# Side-chain changes in a minibinder against a formylmethanofuran dehydrogenase subunit E domain

The target was a bacterial formylmethanofuran dehydrogenase subunit E domain-containing protein.

Target sequence: MMSYRTTLKEAVKFHGHLGPYLVLGLLAGALALKKLKCKKYFALDVKVFGANKKPKSCLIDGLQLSTGATYGKGNIRKLNNPVIKIKFRNRINNKTITLKFKDSLVQKLNKVKTHRNSEVLARKLYMEDYSELFNLESSI

Starting binder sequence: NEPDREFEAEFGALLAELKAAFADPKVTRDEKLAKIDKLMDALQESKATDEVQDRARQIIKEYLKKADKLLKAEEAQ

Modelled complex:
């Protein structure tokens, strides 16, 4: 079940450290591809709201790793918003999904004060069920 | 089946090392986390059935809770 997920080792190799927003980007992108029945790399557009500054901006690296949507290909963008949300669009059929963090997740993220605590939280999040982390809306 | 038995043997050996590490007060939290990471790697690479993988996932989650409590206790002091 987890064999097709980007590993923590691969993510850290790209990003340079382990953090919860990196992991959340891995999980969100993987879920979006699954729900949209979308191939990685070219068929997906990603809009990331409310993640413009560290540490929230680490979400973008996780999304690039999991979806293969990249700034270089122009199919991921960041936008201002007071709250994090992520919009995914399958370019082939124009179906969309909007992903938001559950309140319980936001509370856990806000309580983390140190780098060491953030690394443990990242591991815990990686092992969690998507239904414990995210609220989804789709345009079906 | 053979993938289940192979995984259970590998995971069981790693779990024994992790249990010993948690029982030893001289083993640091970071060393305990490194041993948890070995269990996570074994699970990620596993071809075991969903039932076996789910059980392993719950074990890993319990040790992550223990590591989190240790870190918070250390920082509160």
């Amino acid at each position: 079940m987890m064999s097709y997920r980007t590993t923590l080792k691969e993510a850290v190799k790209f990003h340079g450290h382990l953090g919860p927003y990196l992991v959340l980007g891995l999980l969100a992108g993987a879920l979006a591809l699954k729900k949209l029945k979308c191939k990685k790399y070219f068929a997906l557009d990603v809009k990331v709201f409310g993640a413009n500054k560290k540490p929230k901006s680490c979400l973008i690296d996780g999304l690039q790793l999991s979806t293969g949507a990249t700034y270089g290909k122009g199919n991921i963008r960041k936008l201002n918003n007071p709250v994090i949300k992520i919009k995914f669009r399958n370019r082939i059929n124009n179906k969309t999904i909007t992903l938001k963090f559950k309140d319980s997740l936001v509370q856990k993220l806000n309580k983390v004060k140190t780098h060491r605590n953030s690394e443990v939280l990242a591991r815990k999040l990686y092992m969690e069920d998507y239904s414990e982390l995210f609220n989804l809306e789709s345009s079906i | 089946n053979e993938p289940d038995r192979e995984f259970e043997a590998e995971f069981g050996a790693l779990l024994a090392e992790l249990k010993a590490a948690f029982a030893d007060p001289k083993v640091t939290r970071d060393e305990k986390l490194a041993k948890i990471d070995k269990l996570m790697d074994a699970l990620q690479e596993s071809k075991a059935t969903d039932e076996v993988q789910d059980r392993a996932r719950q074990i890993i989650k319990e040790y992550l809770k223990k590591a989190d409590k240790l870190l918070k206790a250390e920082e509160a002091q």

All structures and all shifts in binding described here were computed, not measured.

## Helices 2 and 3 against the target's Arg116 to Glu128 stretch

R57L, in binder helix 3, was strongly disfavored by the calculation relative to the parent sequence, meaning the best design up to that point. Leucine rested against target Met127 just as arginine had, while binder Lys61 lost its salt bridge to target Glu128. A plausible reading is that hydrophobic contact alone was not enough at a position so near the target's acidic loop.

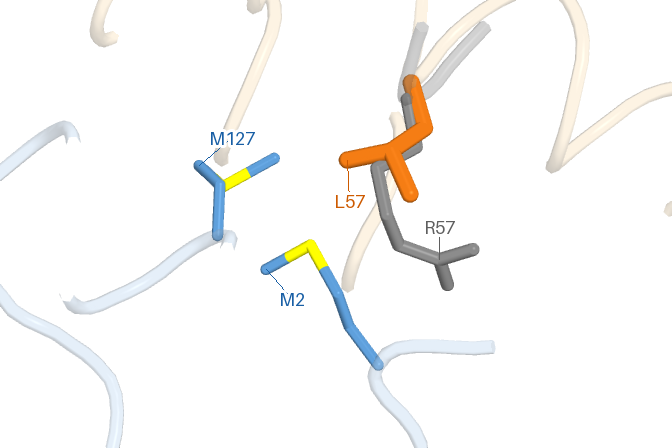
R57L beside target Met2 and Met127, with the old side chain in gray, the new one in orange and target residues in blue. Here and below, any dashes link polar atoms that lie close in one sampled model; the discussion ignores those that don't recur across predictions.

The calculation disfavored L71P, farther along helix 3. Leu71 had leaned on target Arg116 and Asn117, whereas proline kept no lasting contact, and binder Glu75 lost its hydrogen bond to Asn117. Proline lacks the backbone NH that a helix needs, so local distortion may have added to the lost packing.

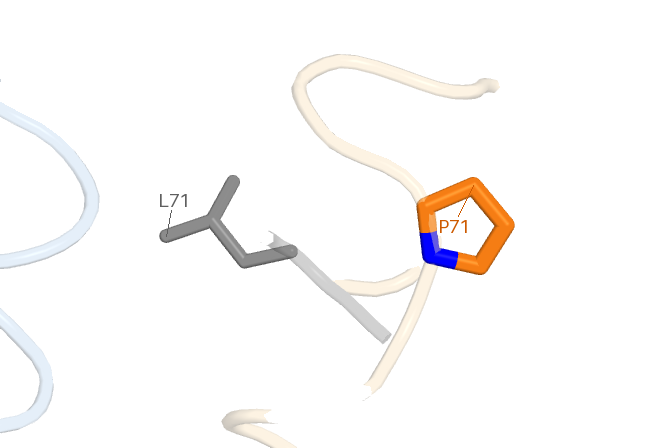
L71P, with the old binder laid onto the new pose and no target residue near enough to draw.

D30N, in helix 2, left the prediction essentially unchanged. Asp30 had formed a salt bridge with target Arg116, and the neutral amide made no persistent contact in its place. That ion pair apparently contributed little, as is common when water competes for the charges. Asp30 stayed.

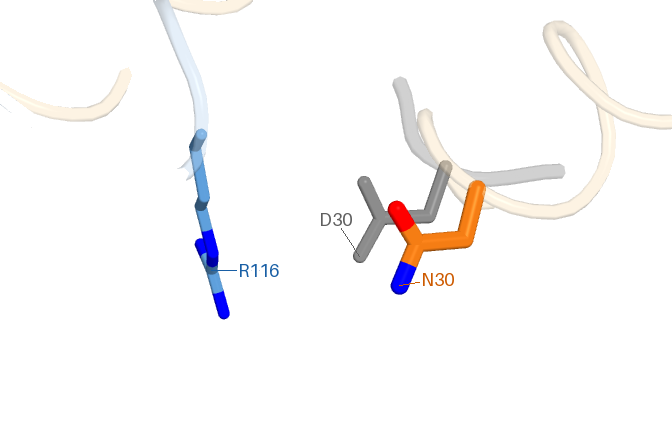
D30N next to target Arg116.

A candidate combining D37Y and L43V in helix 2 was heavily disfavored. Tyr37 lay against target Arg123 but could not reproduce the aspartate's salt bridge, and Val43 gave up the leucine's faint contact with target Met2 and Met127.

The binder also shifted. Its Leu33 left target Val120 and its Asp41 lost a salt bridge to target Lys9, while new contacts formed elsewhere, including one between binder Lys61 and target Asp129. Trading a matched charge for a bulky ring was a likely cause, though the two changes were not separated.

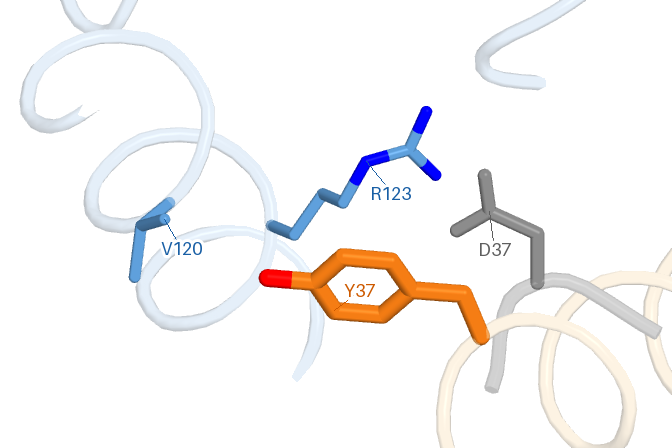
D37Y with target Val120 and Arg123.

M40D, also in helix 2, was disfavored by a wide margin. Met40 had packed against target Met127, and with aspartate there the binder could not be placed reliably. Burying a carboxylate against a nonpolar side chain means stripping away its water, a cost that probably explains the result.

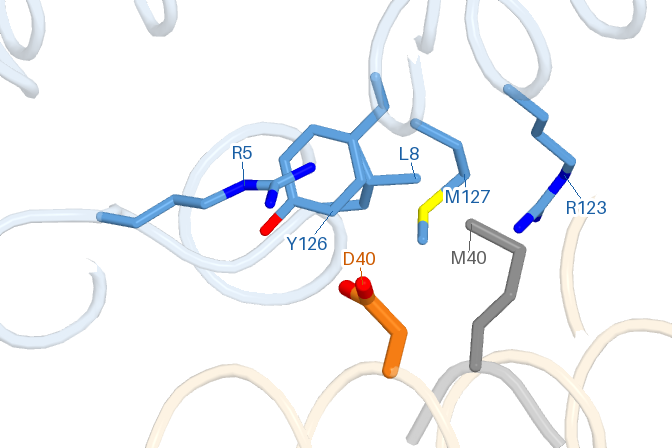
M40D among target Arg5, Leu8, Arg123, Tyr126 and Met127.

Back on helix 3, the calculation strongly disfavored K61L. Lys61 had paired with target Glu128, and the leucine candidate had no dependable binding arrangement. A long, positively charged side chain seemed to suit the edge of this acidic loop better than a branched hydrocarbon, although the salt bridge itself need not have been the reason.

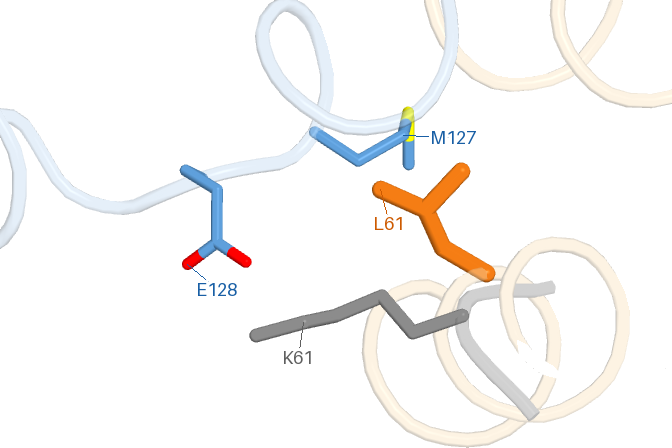
K61L laid onto the parent's pose, near target Met127 and Glu128.

Together, the helix 3 changes L64R and L71Y were sharply disfavored. Leu64 had sat against target Arg123 and Lys124, and Leu71 against target Arg116 and Asn117, but the new complex was too uncertain to read contacts from. Arg64 may have been repelled by its two basic neighbors, and Tyr71 may have been too large. Either or both could have been responsible.

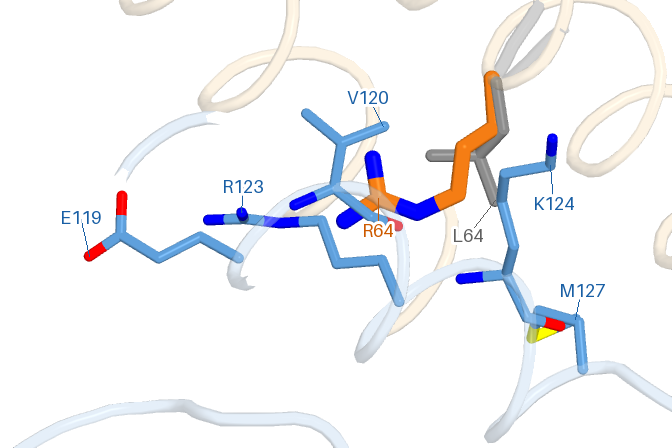
L64R superimposed on the parent's pose, with target Glu119, Val120, Arg123, Lys124 and Met127.

L71V was favored by the calculation, and this candidate became the parent sequence. The smaller valine kept the contacts with target Arg116 and Asn117. Elsewhere, binder Glu75 settled against target Thr114, and binder Asp41 lost its salt bridge to target Lys9. A compact nonpolar group may have let this end of helix 3 sit more snugly without the backbone disruption expected from proline.

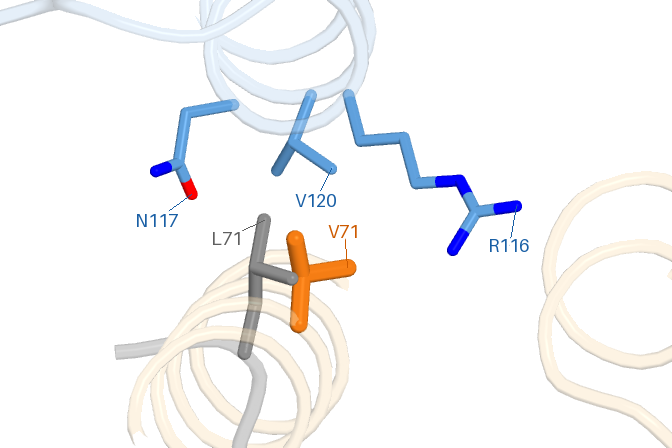
L71V facing target Arg116, Asn117 and Val120.

## Around target Met127 and the neighboring N-terminus

The helix 2 change L43G was disfavored. Leu43 had only grazed target Met127, and glycine made no consistent contact, so the interface offered little explanation. Glycine's flexibility and missing side chain may instead have weakened the binder's own helix.

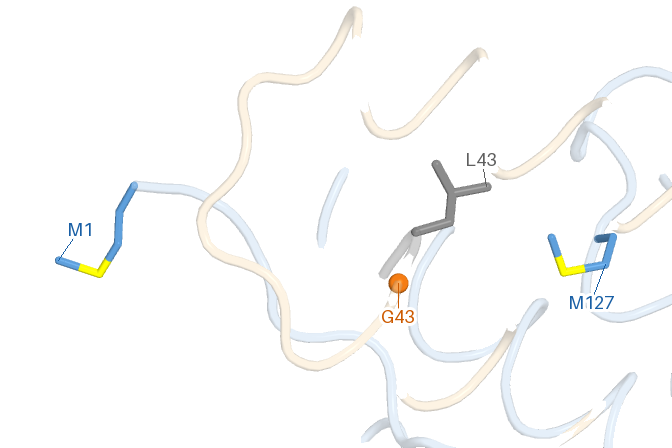
L43G near target Met1 and Met127.

The calculation favored Q44A in helix 2 combined with R57K in helix 3, and both were carried forward. Gln44 had hydrogen-bonded to target Tyr126 and the backbone of target Arg5, whereas alanine only brushed that area. Lys57 kept the arginine's packing against target Met127, adding a hydrogen bond to its backbone and a salt bridge to target Asp129.

Helix 2 also gained contacts: binder Met40 reached target Leu8, and binder Asp41 met target Thr7 and hydrogen-bonded to the Leu8 backbone. Binder Lys61 lost its bridge to target Glu128, so that pair was evidently dispensable. The smaller residue 44 may have made room while Lys57 secured the loop, but neither change was tested alone.

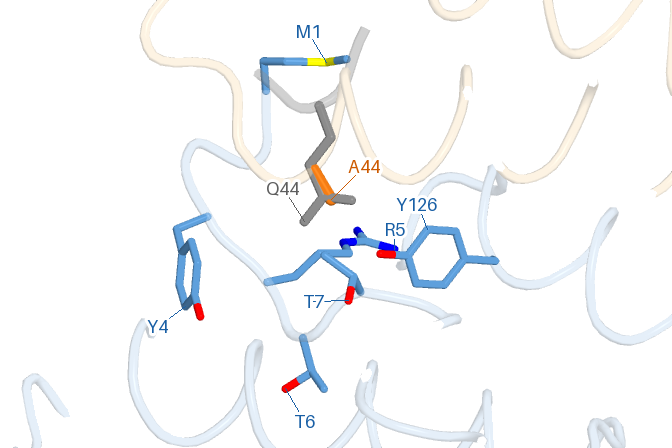
Q44A with target Met1, Tyr4, Arg5, Thr6, Thr7 and Tyr126.

Against this new parent sequence, L64D was strongly disfavored. Leu64 had rested on target Arg123 and Lys124, and aspartate yielded no trustworthy complex. An acid might look like a natural partner for two bases, but arginine and lysine also have long hydrocarbon stems. Position 64 probably used those stems as a nonpolar surface.

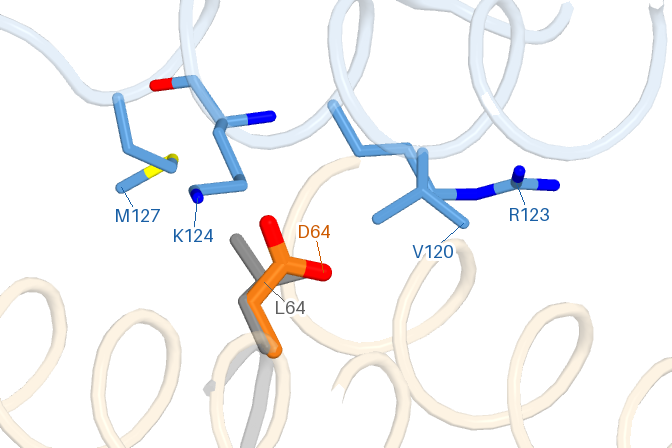
L64D placed on the parent's pose, beside target Val120, Arg123, Lys124 and Met127.

## The rim and the target's basic helix

Pairing L43F in helix 2 with E75M near the end of helix 3 gave a candidate that the calculation disfavored. Phe43 made fuller contact with target Met127 than leucine had. Met75, however, only skimmed target Asn117, where glutamate had hydrogen-bonded to both that residue and target Thr114. Binder Asp41 also lost a hydrogen bond to the backbone of target Lys9. The polar losses may have outweighed the added packing, though each change's share was unresolved.

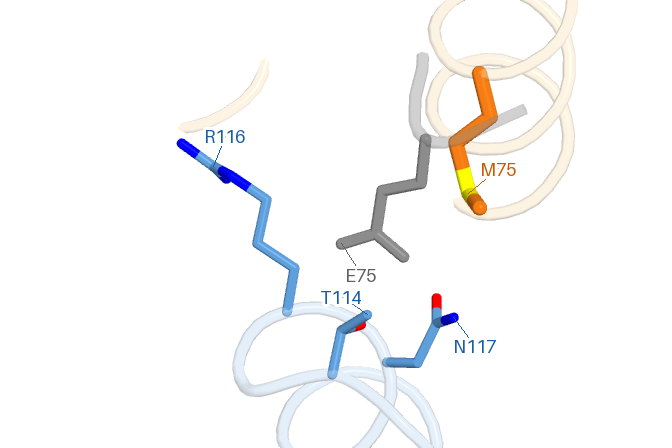
E75M near target Thr114, Arg116 and Asn117.

The calculation was indifferent to D54E in helix 3, and the change was not kept. Asp54 had made only glancing contact with target Met1, while the longer glutamate came near the like charge of target Asp129. At this peripheral site, water presumably softened any repulsion.

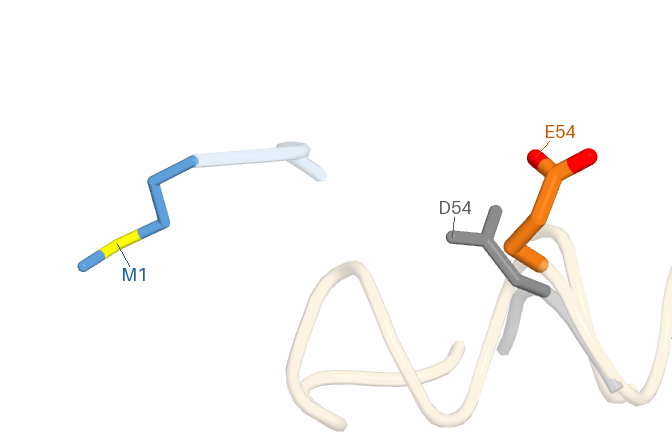
D54E alongside target Met1.

D50T with L64K, both in helix 3, was heavily disfavored. Asp50 had scarcely reached target Met1, whereas Leu64 had lain against target Arg123 and Lys124. No reliable placement emerged for the candidate. Position 64 was the likelier cause, since every candidate with a charge there fared badly, although only aspartate was tested alone.

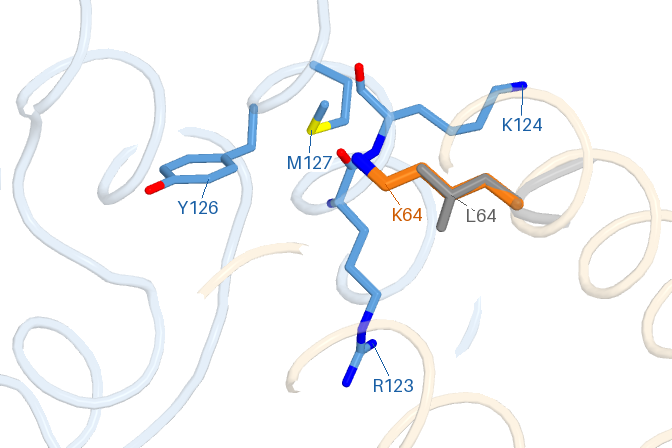
L64K overlaid on the parent's pose, with target Arg123, Lys124, Tyr126 and Met127.

K72T, late in helix 3, came out disfavored. Lys72 had been close to the like charge of target Lys124, and threonine had no regular target partner. Despite that apparent relief, binder Asp68 and Val71 both lost contact with target Val120, and binder Glu75 lost its hydrogen bond to target Thr114. Threonine is a poorer helix former than lysine and may have unsettled this segment.

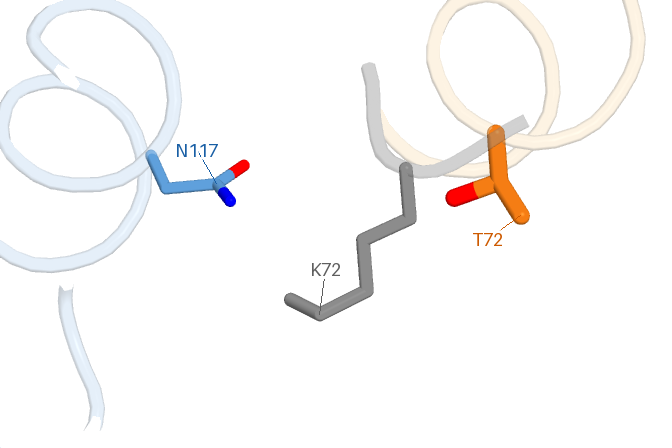
K72T with target Asn117.

In helix 2, D37N was disfavored by a large margin. Asp37 had both packed against target Arg123 and formed a salt bridge with it, and the asparagine candidate found no convincing fit. Because the two side chains are nearly the same size, the result pointed to the negative charge. The same swap had been harmless at binder position 30, so similar-looking salt bridges can differ greatly in predicted value.

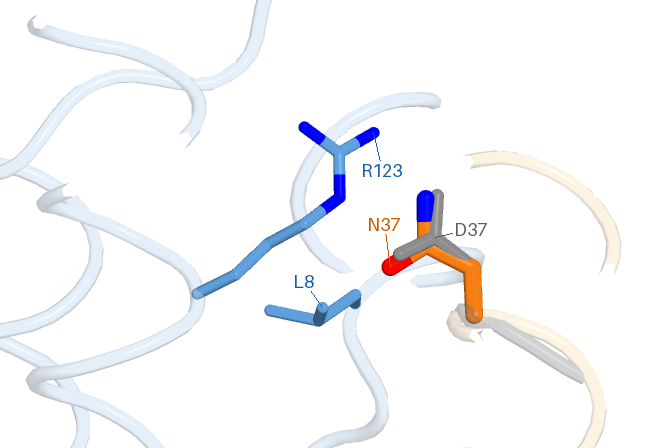
D37N mapped onto the parent's pose, near target Leu8 and Arg123.

## The target's Asp129 loop and Arg116 patch

Q53K together with K57R, both in helix 3, was neither favored nor disfavored, so the parent sequence stood. Lys53 dropped the glutamine's marginal contact with target Met2. Arg57 reproduced the lysine's packing and backbone hydrogen bond at target Met127, as well as its salt bridge to target Asp129. Binder Asp41 lost its bond to the target Lys9 backbone and binder Lys61 moved off Met127, with no clear net cost. Either basic residue therefore seemed workable at position 57.

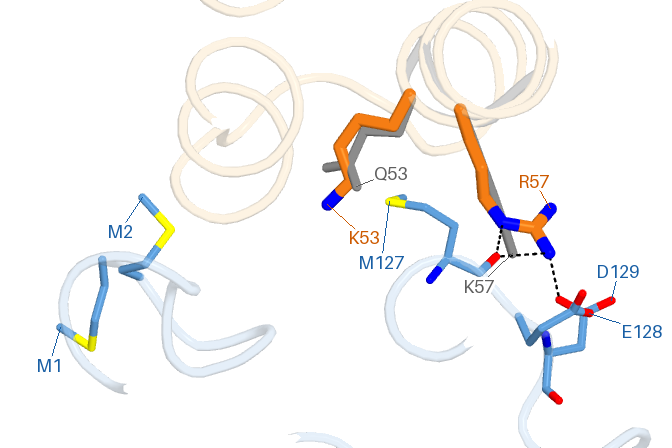
K57R and Q53K with target Met1, Met2, Met127, Glu128 and Asp129.

The calculation strongly disfavored K57Y. Tyrosine kept the hydrogen bond to the target Met127 backbone and spread across target Met1, Met2 and Met127. However, the salt bridge to target Asp129 was gone, and binder Lys61 no longer touched Met127. Taken with the leucine result, this suggested that packing could not replace a positive charge at position 57.

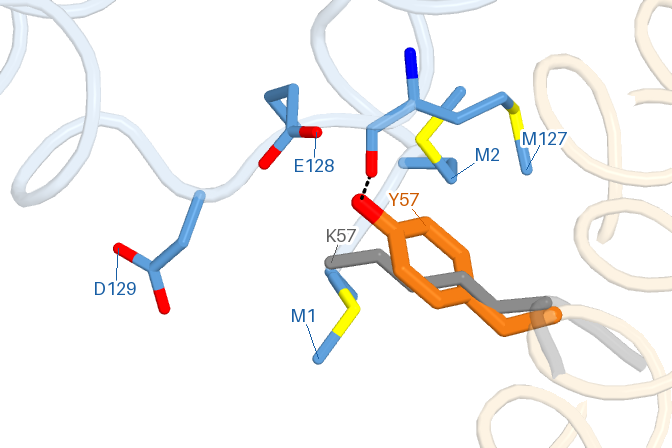
K57Y among target Met1, Met2, Met127, Glu128 and Asp129.

R29T, in helix 2, was favored by the calculation and was kept. Arg29 had pressed against target Arg116, putting two positive charges together, whereas threonine only lightly touched it. Binder Glu74 and Glu75 now both formed salt bridges with Arg116, although Glu75 gave up its hydrogen bond to target Asn117. Removing the competing arginine probably freed Arg116 to pair with the acids of helix 3.

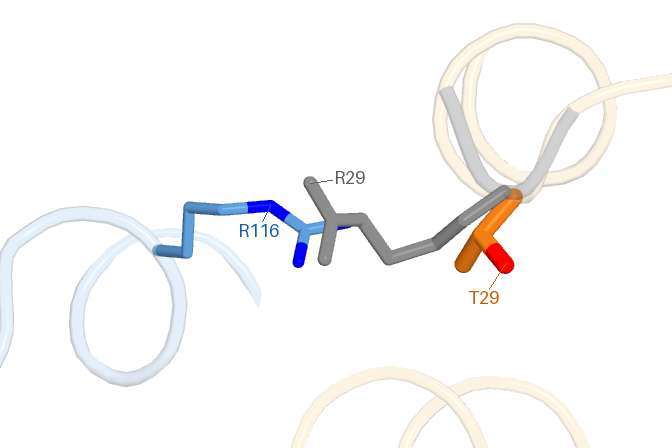
R29T beside target Arg116.

## The whole interface

The best design overall carried R29T, Q44A, R57K and L71V. The calculation strongly favored it over the start, and its interface was predicted with confidence.

Final binder sequence: NEPDREFEAEFGALLAELKAAFADPKVTTDEKLAKIDKLMDALAESKATDEVQDRAKQIIKEYLKKADKLVKAEEAQ

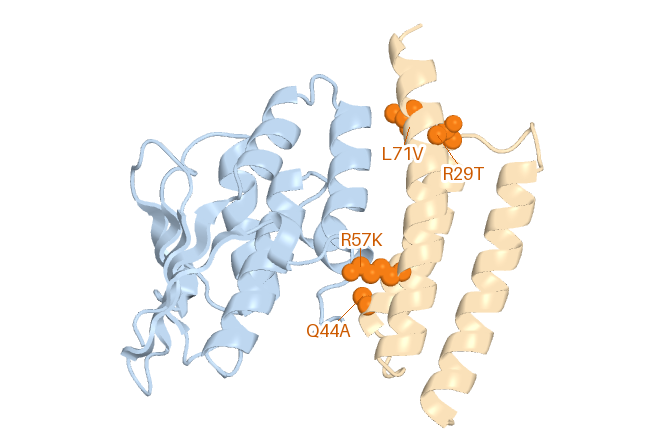
The final complex, with the target in pale blue, the binder in pale orange and side chains that differ from the start as orange spheres.

The predictions favored a binder with a nonpolar center. Its Met40 and Ile60 covered target Met127, and its Leu64 lay along target Arg123 and Lys124. Around that center they favored matched charges, above all Asp37 opposite target Arg123 and a lysine or arginine at binder position 57 near target Asp129, with binder Lys61 retained nearby.

Near target Arg116, the preferred binder had a small neutral residue at 29, a compact valine at 71 and acids at 74 and 75. Alanine at 44 was part of a favored pair, while positions 30 and 54 tolerated conservative swaps.

The predictions argued against putting an acid at binder position 40 or either charge at 64, removing the charge at 37, 57 or 61, and keeping an arginine against target Arg116. They also disfavored proline at 71, glycine at 43 and threonine at 72, probably because the contacts relied on well-formed helices.